# Editing a nanobody against UPF0102 protein HY280_03645

The target is UPF0102 protein HY280_03645 from a Nitrospinota bacterium.

Target sequence: MFEFLKKFKQKALVYGKSSEKTAEKYLRKKGYKIVETNYRCKKGEIDIIALHKKYLVFCEVKARRNQTYGSALEAVTPSKIRKIRLTAEDYLLKKNLKDADCRFDVLTIDETPDGTRMELITNAF

Starting nanobody, numbered sequentially like the target: QVQLVESGGGLVQAGGSLRLSCAASGFTSSPYNEAWYRQAPGKEREWVAAIDLIDGSLKYADSVKGRFTISRDNAKNTVYLQMNSLKPEDTAVYYCYVFADGFYWGQGTQVTVSA

Predicted starting complex, target first:
Amino acid sequence: MFEFLKKFKQKALVYGKSSEKTAEKYLRKKGYKIVETNYRCKKGEIDIIALHKKYLVFCEVKARRNQTYGSALEAVTPSKIRKIRLTAEDYLLKKNLKDADCRFDVLTIDETPDGTRMELITNAF
Amino acid sequence: QVQLVESGGGLVQAGGSLRLSCAASGFTSSPYNEAWYRQAPGKEREWVAAIDLIDGSLKYADSVKGRFTISRDNAKNTVYLQMNSLKPEDTAVYYCYVFADGFYWGQGTQVTVSA
Repeated sequence: MFEFLKKFKQKALVYGKSSEKTAEKYLRKKGYKIVETNYRCKKGEIDIIALHKKYLVFCEVKARRNQTYGSALEAVTPSKIRKIRLTAEDYLLKKNLKDADCRFDVLTIDETPDGTRMELITNAF
Repeated sequence: QVQLVESGGGLVQAGGSLRLSCAASGFTSSPYNEAWYRQAPGKEREWVAAIDLIDGSLKYADSVKGRFTISRDNAKNTVYLQMNSLKPEDTAVYYCYVFADGFYWGQGTQVTVSA
């Protein structure tokens, strides 16, 4: 735990994009420290990378019931899971963090006329 | 339509055992991850144990390792949580979670462990 957390303290530049500020605020309230957003490589993309307790967390953000998403918004396909895991491996190698304790979380955001509802599923896959 | 039905909760004395069951029906595809979560009064829901159905591995929260066992009966499409050496801090509503073509939750079953 100490070794990879020290690397993040030395290299952690938290920056966010405006499109995901709501998710970042929610995760910070839950004790997450945002390390990076929208990490991309040739194998895929990860929406949010964060620290929570002893874990390096790769978080997928799923918005529901808005006009931008179709019926498949409620599912993360096996292909998507595989891409997320491969992208996380790329991040670990690039950052020299192969010893990190990793976790994959899902944050769902359900925007209704009555307001925004969020559900955080830790260890979702 | 997908249904998850939990059973096996109840009142038990510390040191005792309970076996929770989660019967699943209505899935059109095989699950990718099956898990148990719990929520104690005044606390947030926390993950307890999981079966990763992509690679077959079992995972447990540190607080339950060595005491709880997650398992699956493929023929019955049922997930179990065997809880041994129960402690008062295990008192919570326990929820079955299935990740398949979506995210699915059971209604919860109460487990109460008396001192």

All structures and binding outcomes here are computed predictions, not measurements.

## Trial 1: N33R/L58T

With N33R/L58T, predicted binding is essentially unchanged. In the binder's CDR1, Asn33 hydrogen-bonds to the backbone of target Ala124 and rests against Phe125. Arg33 bonds to the Asn123 backbone instead and lies against Ala124 and Phe125, but its positive charge approaches target Arg85, which may offset any gain. CDR2 position 58 makes no lasting contact either way. The starting design remains the current lead.

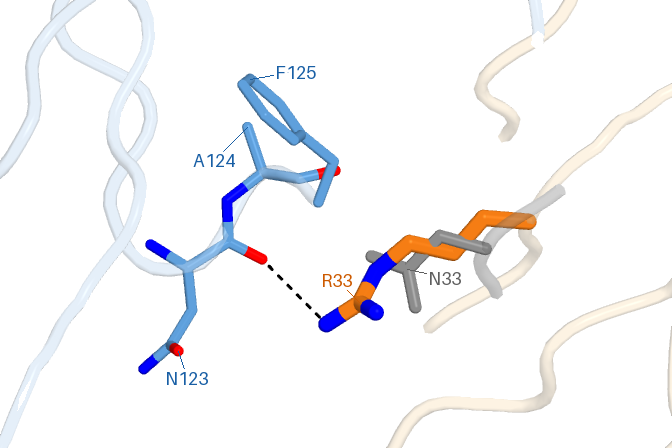
N33R beside target Asn123, Ala124 and Phe125, with the old side chain gray, the new one orange and target residues blue. The close-ups each come from a single predicted structure, whose polar contacts are dashed; a bond that most other predictions lack is treated as absent in the text.

## Trial 2: Y32F/F103W

Y32F/F103W leaves computed binding about level. Binder Tyr32 lies against target Pro78 and Ile81, whereas Phe32 meets Thr77 and Pro78. In CDR3, Trp103 keeps the contacts of Phe103 with target Val106, Thr108 and Ile121 and also reaches Arg64. The extra reach brings no evident benefit, and neither edit is kept.

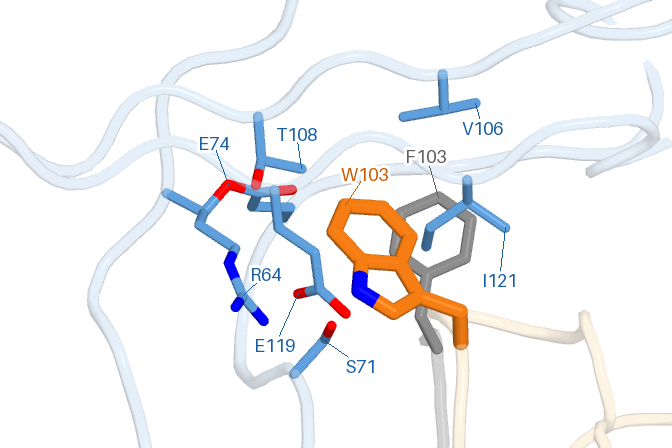
F103W among target residues including Arg64, Val106, Thr108 and Ile121.

## Trial 3: D52R/G102K

D52R/G102K is expected to reduce affinity sharply. Asp52 in the binder's CDR2 forms a salt bridge with target Arg85, while Gly102 in CDR3 has no stable partner. The variant cannot be placed reliably on the target, so its contacts are unknown. Repulsion between Arg52 and Arg85 is one plausible cause, though Lys102 may contribute. The pair is dropped.

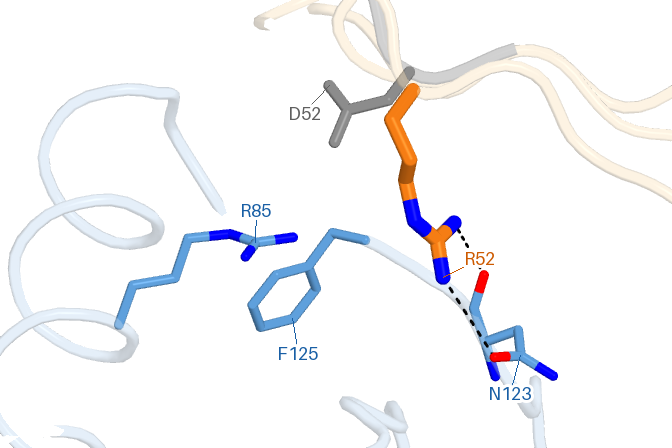
D52R with target Arg85, Asn123 and Phe125.

## Trial 4: N33Y/G102W

The modelled interface improves with N33Y/G102W. Binder Tyr33 covers target Ala124 and Phe125 and hydrogen-bonds to the Asn123 backbone, much as Arg33 did, but without a charge. Trp102 lies against target Arg64, where glycine offered no side chain; an indole ring is well suited to arginine's flat, charged end.

In the binder's framework, Tyr37 gains a hydrogen bond to the target Asn123 backbone, and Glu44 loses its salt bridge to target Lys30. Either edit could drive the gain, and both enter the current lead.

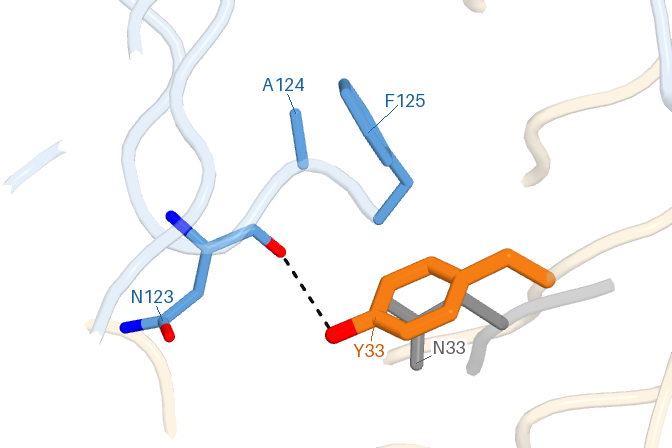
N33Y next to target Asn123, Ala124 and Phe125.

## Trial 5: D52Q/I54G

D52Q/I54G makes little difference to predicted binding. Binder Gln52 gives up the salt bridge and only grazes target Arg85 and Phe125, while Gly54 loses isoleucine's contact with target Ile81. Binder Trp102 picks up target Val76, perhaps compensating. The salt bridge appears dispensable in this combination, but the current lead stays as it is.

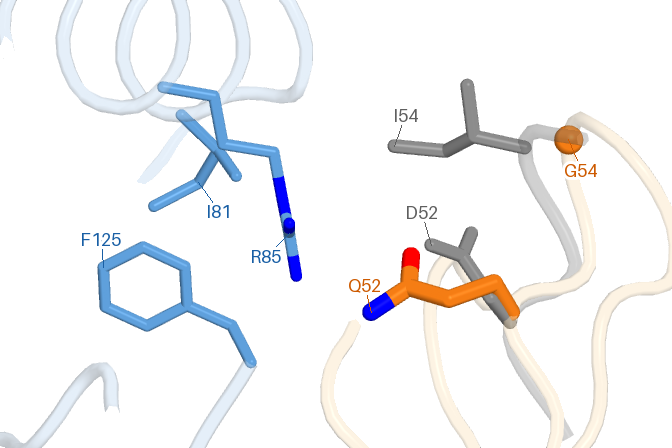
D52Q and I54G with target Ile81, Arg85 and Phe125.

## Trial 6: Y32I/F103L

Y32I/F103L is predicted to boost binding. In the current lead, binder Tyr32 touches target Thr77 and Pro78; Ile32 sits against Pro78 and Ile81, a good nonpolar match. Binder Leu103 retains target Val106 but gives up Thr108 and Ile121.

The contacts alone do not explain the gain, although smaller aliphatic side chains may let the binder's loops settle more comfortably. Both edits are carried forward.

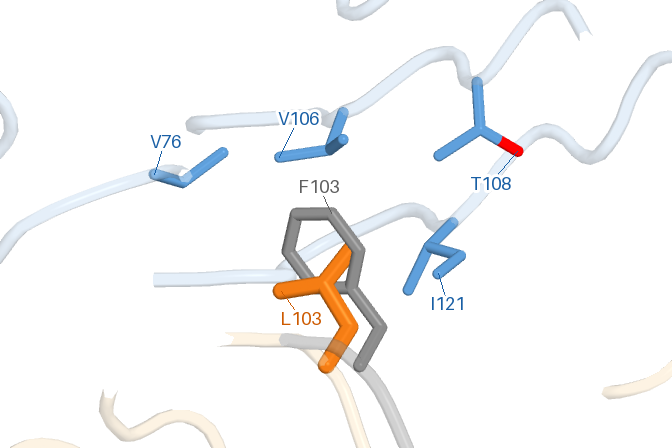
F103L with target Val76, Val106, Thr108 and Ile121.

## Trial 7: D52R/W102K

Computed binding goes down with D52R/W102K. Binder Arg52 presses against target Arg85, replacing opposite charges with like ones. Lys102 leaves target Arg64 and forms a salt bridge with Glu74.

Binder Glu44 regains its bridge to target Lys30, but binder Ile32, Leu103 and Trp105 lose their respective links to Ile81, Val106 and Glu119. The new salt bridges seem insufficient to pay for the repulsion and lost contacts, so the current lead stands.

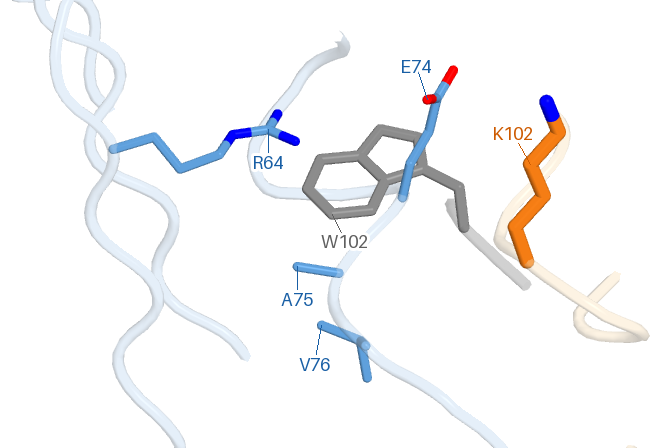
W102K near target Arg64, Glu74, Ala75 and Val76.

## Trial 8: F99M

F99M is expected to enhance affinity. In the binder's CDR3, Met99 nestles against the same hydrophobic target residues as Phe99: Val76, Ile81 and Phe125. Binder Ile32 shifts off target Ile81 and onto Val76 and Thr77.

This edit is made alone, so the gain belongs to it. Flexible methionine may conform to the patch better than a rigid ring does. Met99 joins the current lead.

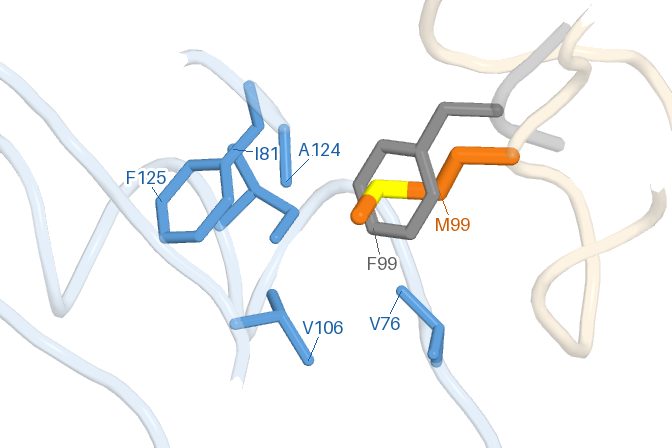
F99M among target Val76, Ile81, Val106, Ala124 and Phe125.

## Trial 9: Y33N/A100S

Predicted binding holds steady after Y33N/A100S. Binder Asn33 loses tyrosine's packing on target Ala124 and Phe125, and the hydrogen bond moves from the Asn123 backbone to that of Ala124. CDR3 Ser100, like alanine, merely brushes target Val76.

Binder Met99 now reaches target Ala124, and Trp102 reaches Thr108. The ring at position 33 therefore seems optional here, hinting that Trp102 mattered more in trial 4. Neither edit is adopted.

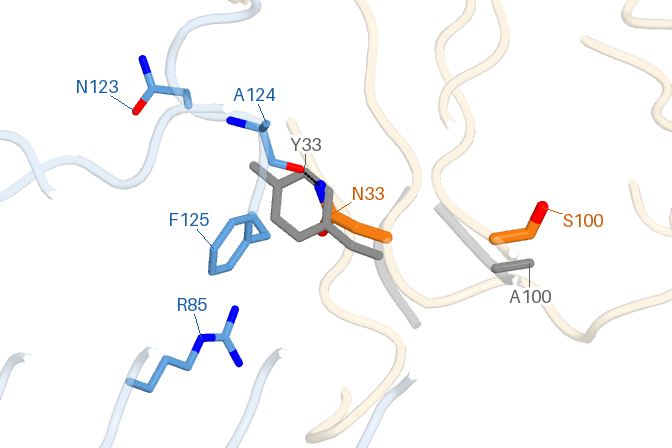
Y33N and A100S, shown with target Arg85, Asn123, Ala124 and Phe125.

## Trial 10: I32V/W102D

For I32V/W102D, the modelled interface is about as good as before. Binder Val32 keeps target Pro78 but loses Val76 and Thr77. Trp102, which in the current lead spreads across target Lys62, Arg64 and Gly70, gives way to an aspartate that forms a salt bridge with Arg64. This basic patch apparently accepts a negative charge as well as a broad ring. With no gain, the current lead is retained.

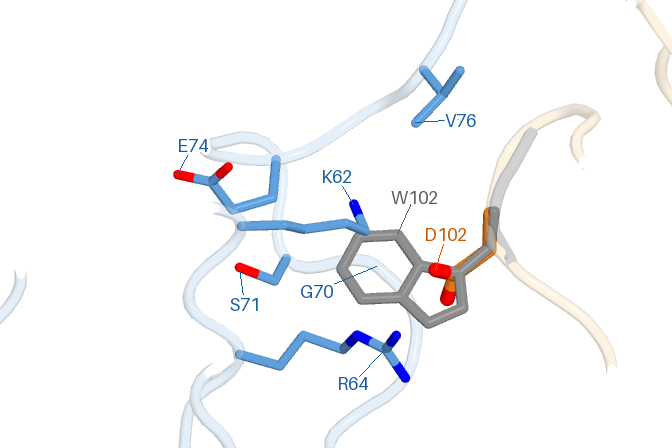
W102D with nearby target residues including Lys62, Arg64 and Gly70.

## Trial 11: D52W/D101M

D52W/D101M is predicted to diminish binding greatly. Binder Trp52 trades the salt bridge with target Arg85 for packing on Ile81 and Phe125, while neighbouring Ile54 loses target Ile81 and Arg82. In CDR3, Met101 preserves Asp101's backbone-to-backbone hydrogen bond with target Val76 and adds contact with Ala75.

The bulky tryptophan may displace Ile54, but losing Asp101 could also be costly. Both edits are discarded.

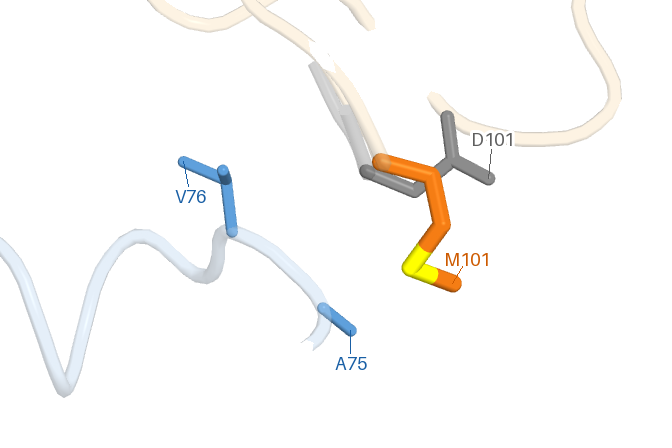
D101M beside target Ala75 and Val76.

## Trial 12: D52E/D101V

Predicted binding is reduced by D52E/D101V. Binder Glu52 maintains the salt bridge with target Arg85, and Val101 maintains the backbone bond with Val76. Binder Ile54 does slip off target Arg82, but the contacts explain little. Glutamate may be too long, or position 101 may prefer a polar side chain. The current lead is unaltered.

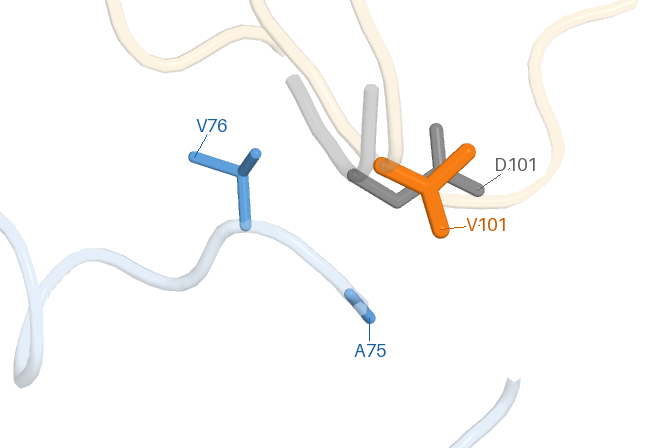
D101V alongside target Ala75 and Val76.

## Trial 13: Y33N/W102K

With Y33N/W102K, the modelled interface deteriorates severely. Binder Asn33 again exchanges tyrosine's contacts for a hydrogen bond to the target Ala124 backbone. Lys102 abandons target Lys62, Arg64 and Gly70 and finds no lasting partner.

Because Y33N was tolerated in trial 9, lysine is the likelier cause: it removes the ring and brings a positive charge to a basic patch. The pair is not kept.

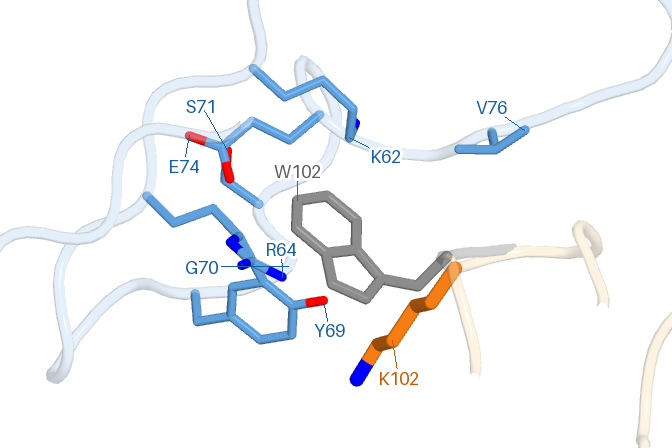
W102K with target residues including Lys62, Arg64, Gly70 and Glu74.

## Trial 14: D52A/D101F

Computed binding goes down steeply under D52A/D101F. Binder Ala52 loses target Arg85, and Ile54 comes away from Ile81 and Arg82. Phe101 leans on target Leu73 and Ala75, but the backbone bond with Val76 disappears.

Trial 5 tolerated similar CDR2 losses, which casts suspicion on Phe101, although it is never tried alone. The current lead keeps both aspartates.

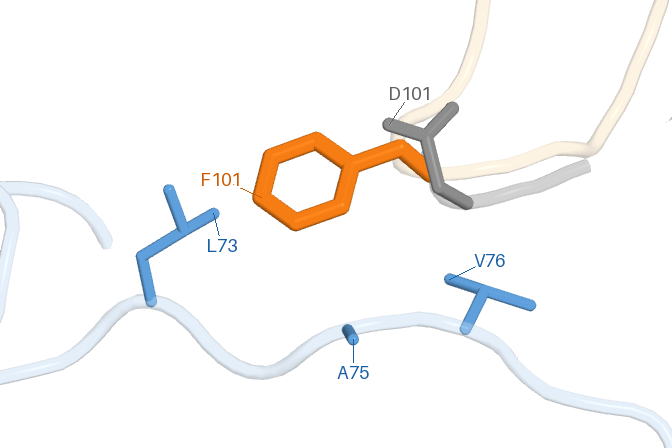
D101F near target Leu73, Ala75 and Val76.

## Trial 15: I32Y/M99F

I32Y/M99F, which restores two starting residues, is expected to reduce affinity. Binder Tyr32 touches target Pro78 and Ile81, leaving Val76 and Thr77, while Phe99 has the same partners as methionine. Binder Asp101 loses its backbone bond to target Val76, and Ile54 loses Arg82. The rings may crowd this region, consistent with trial 8, so Ile32 and Met99 stay.

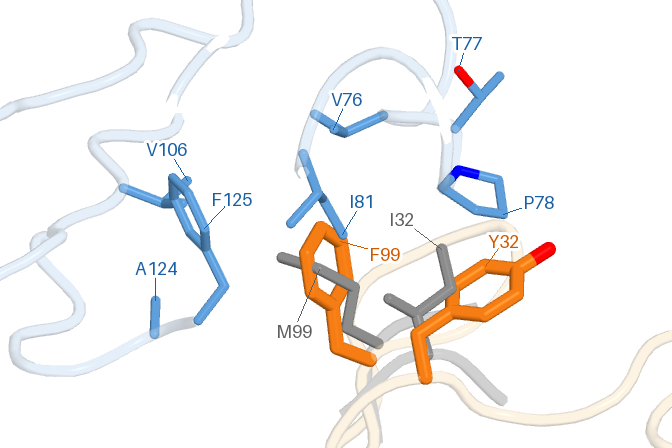
M99F and I32Y among target residues including Val76, Thr77, Pro78, Ile81 and Phe125.

## Trial 16: Y97I

Y97I is predicted to diminish binding drastically. Tyr97 in the binder's CDR3 lies against target Ile121 and Ala124 and hydrogen-bonds to the Ala124 backbone. Ile97, shorter and lacking a hydroxyl, only skims Ile121.

Binder Tyr37 also loses its bond to the target Asn123 backbone, and a new salt bridge from binder Asp55 to target Arg85 does not compensate. This single edit suggests that Tyr97 anchors the interface, and the tyrosine is retained.

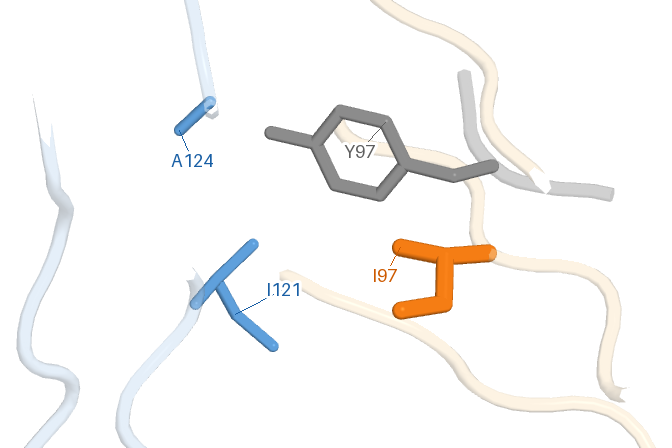
Y97I next to target Ile121 and Ala124.

## The final design

The best design comes from trial 8 and carries Y32I/N33Y/F99M/G102W/F103L. Its predicted binding is far better than the starting design's, and its interface is modelled with confidence.

Final sequence: QVQLVESGGGLVQAGGSLRLSCAASGFTSSPIYEAWYRQAPGKEREWVAAIDLIDGSLKYADSVKGRFTISRDNAKNTVYLQMNSLKPEDTAVYYCYVMADWLYWGQGTQVTVSA

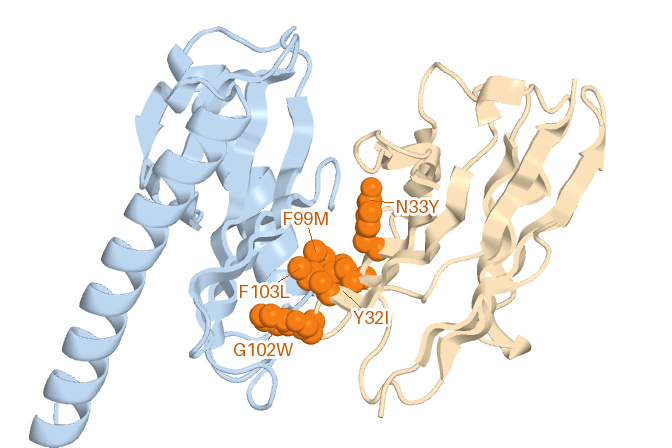
The final complex, with the target pale blue, the binder pale orange and side chains that differ from the start as orange spheres.

## What this target wants from a binder

The predictions favor tyrosine at binder position 97, supplying both packing and a hydrogen bond along the target's C-terminal stretch. Binder Tyr33 and Tyr37 also bond to that backbone, though asparagine can serve at 33. Framework Arg45 and Trp105 engage target Glu119 but were never varied.

Around target Val76, Pro78, Ile81 and Val106, they favor aliphatic side chains: methionine at binder position 99, with isoleucine at 32 and leucine at 103, which were introduced together.

At the target's basic sites, they favor tryptophan at binder position 102, facing Arg64, and aspartate at 52, facing Arg85. Aspartate at 102 and glutamine at 52 are tolerated in the pairs tried.

Avoid shortening Tyr97 to isoleucine or returning to rings at both 32 and 99. Arginine at 52, lysine at 102 and hydrophobic replacements for Asp101 also consistently accompany weaker predicted binding, although each was tried only alongside another edit.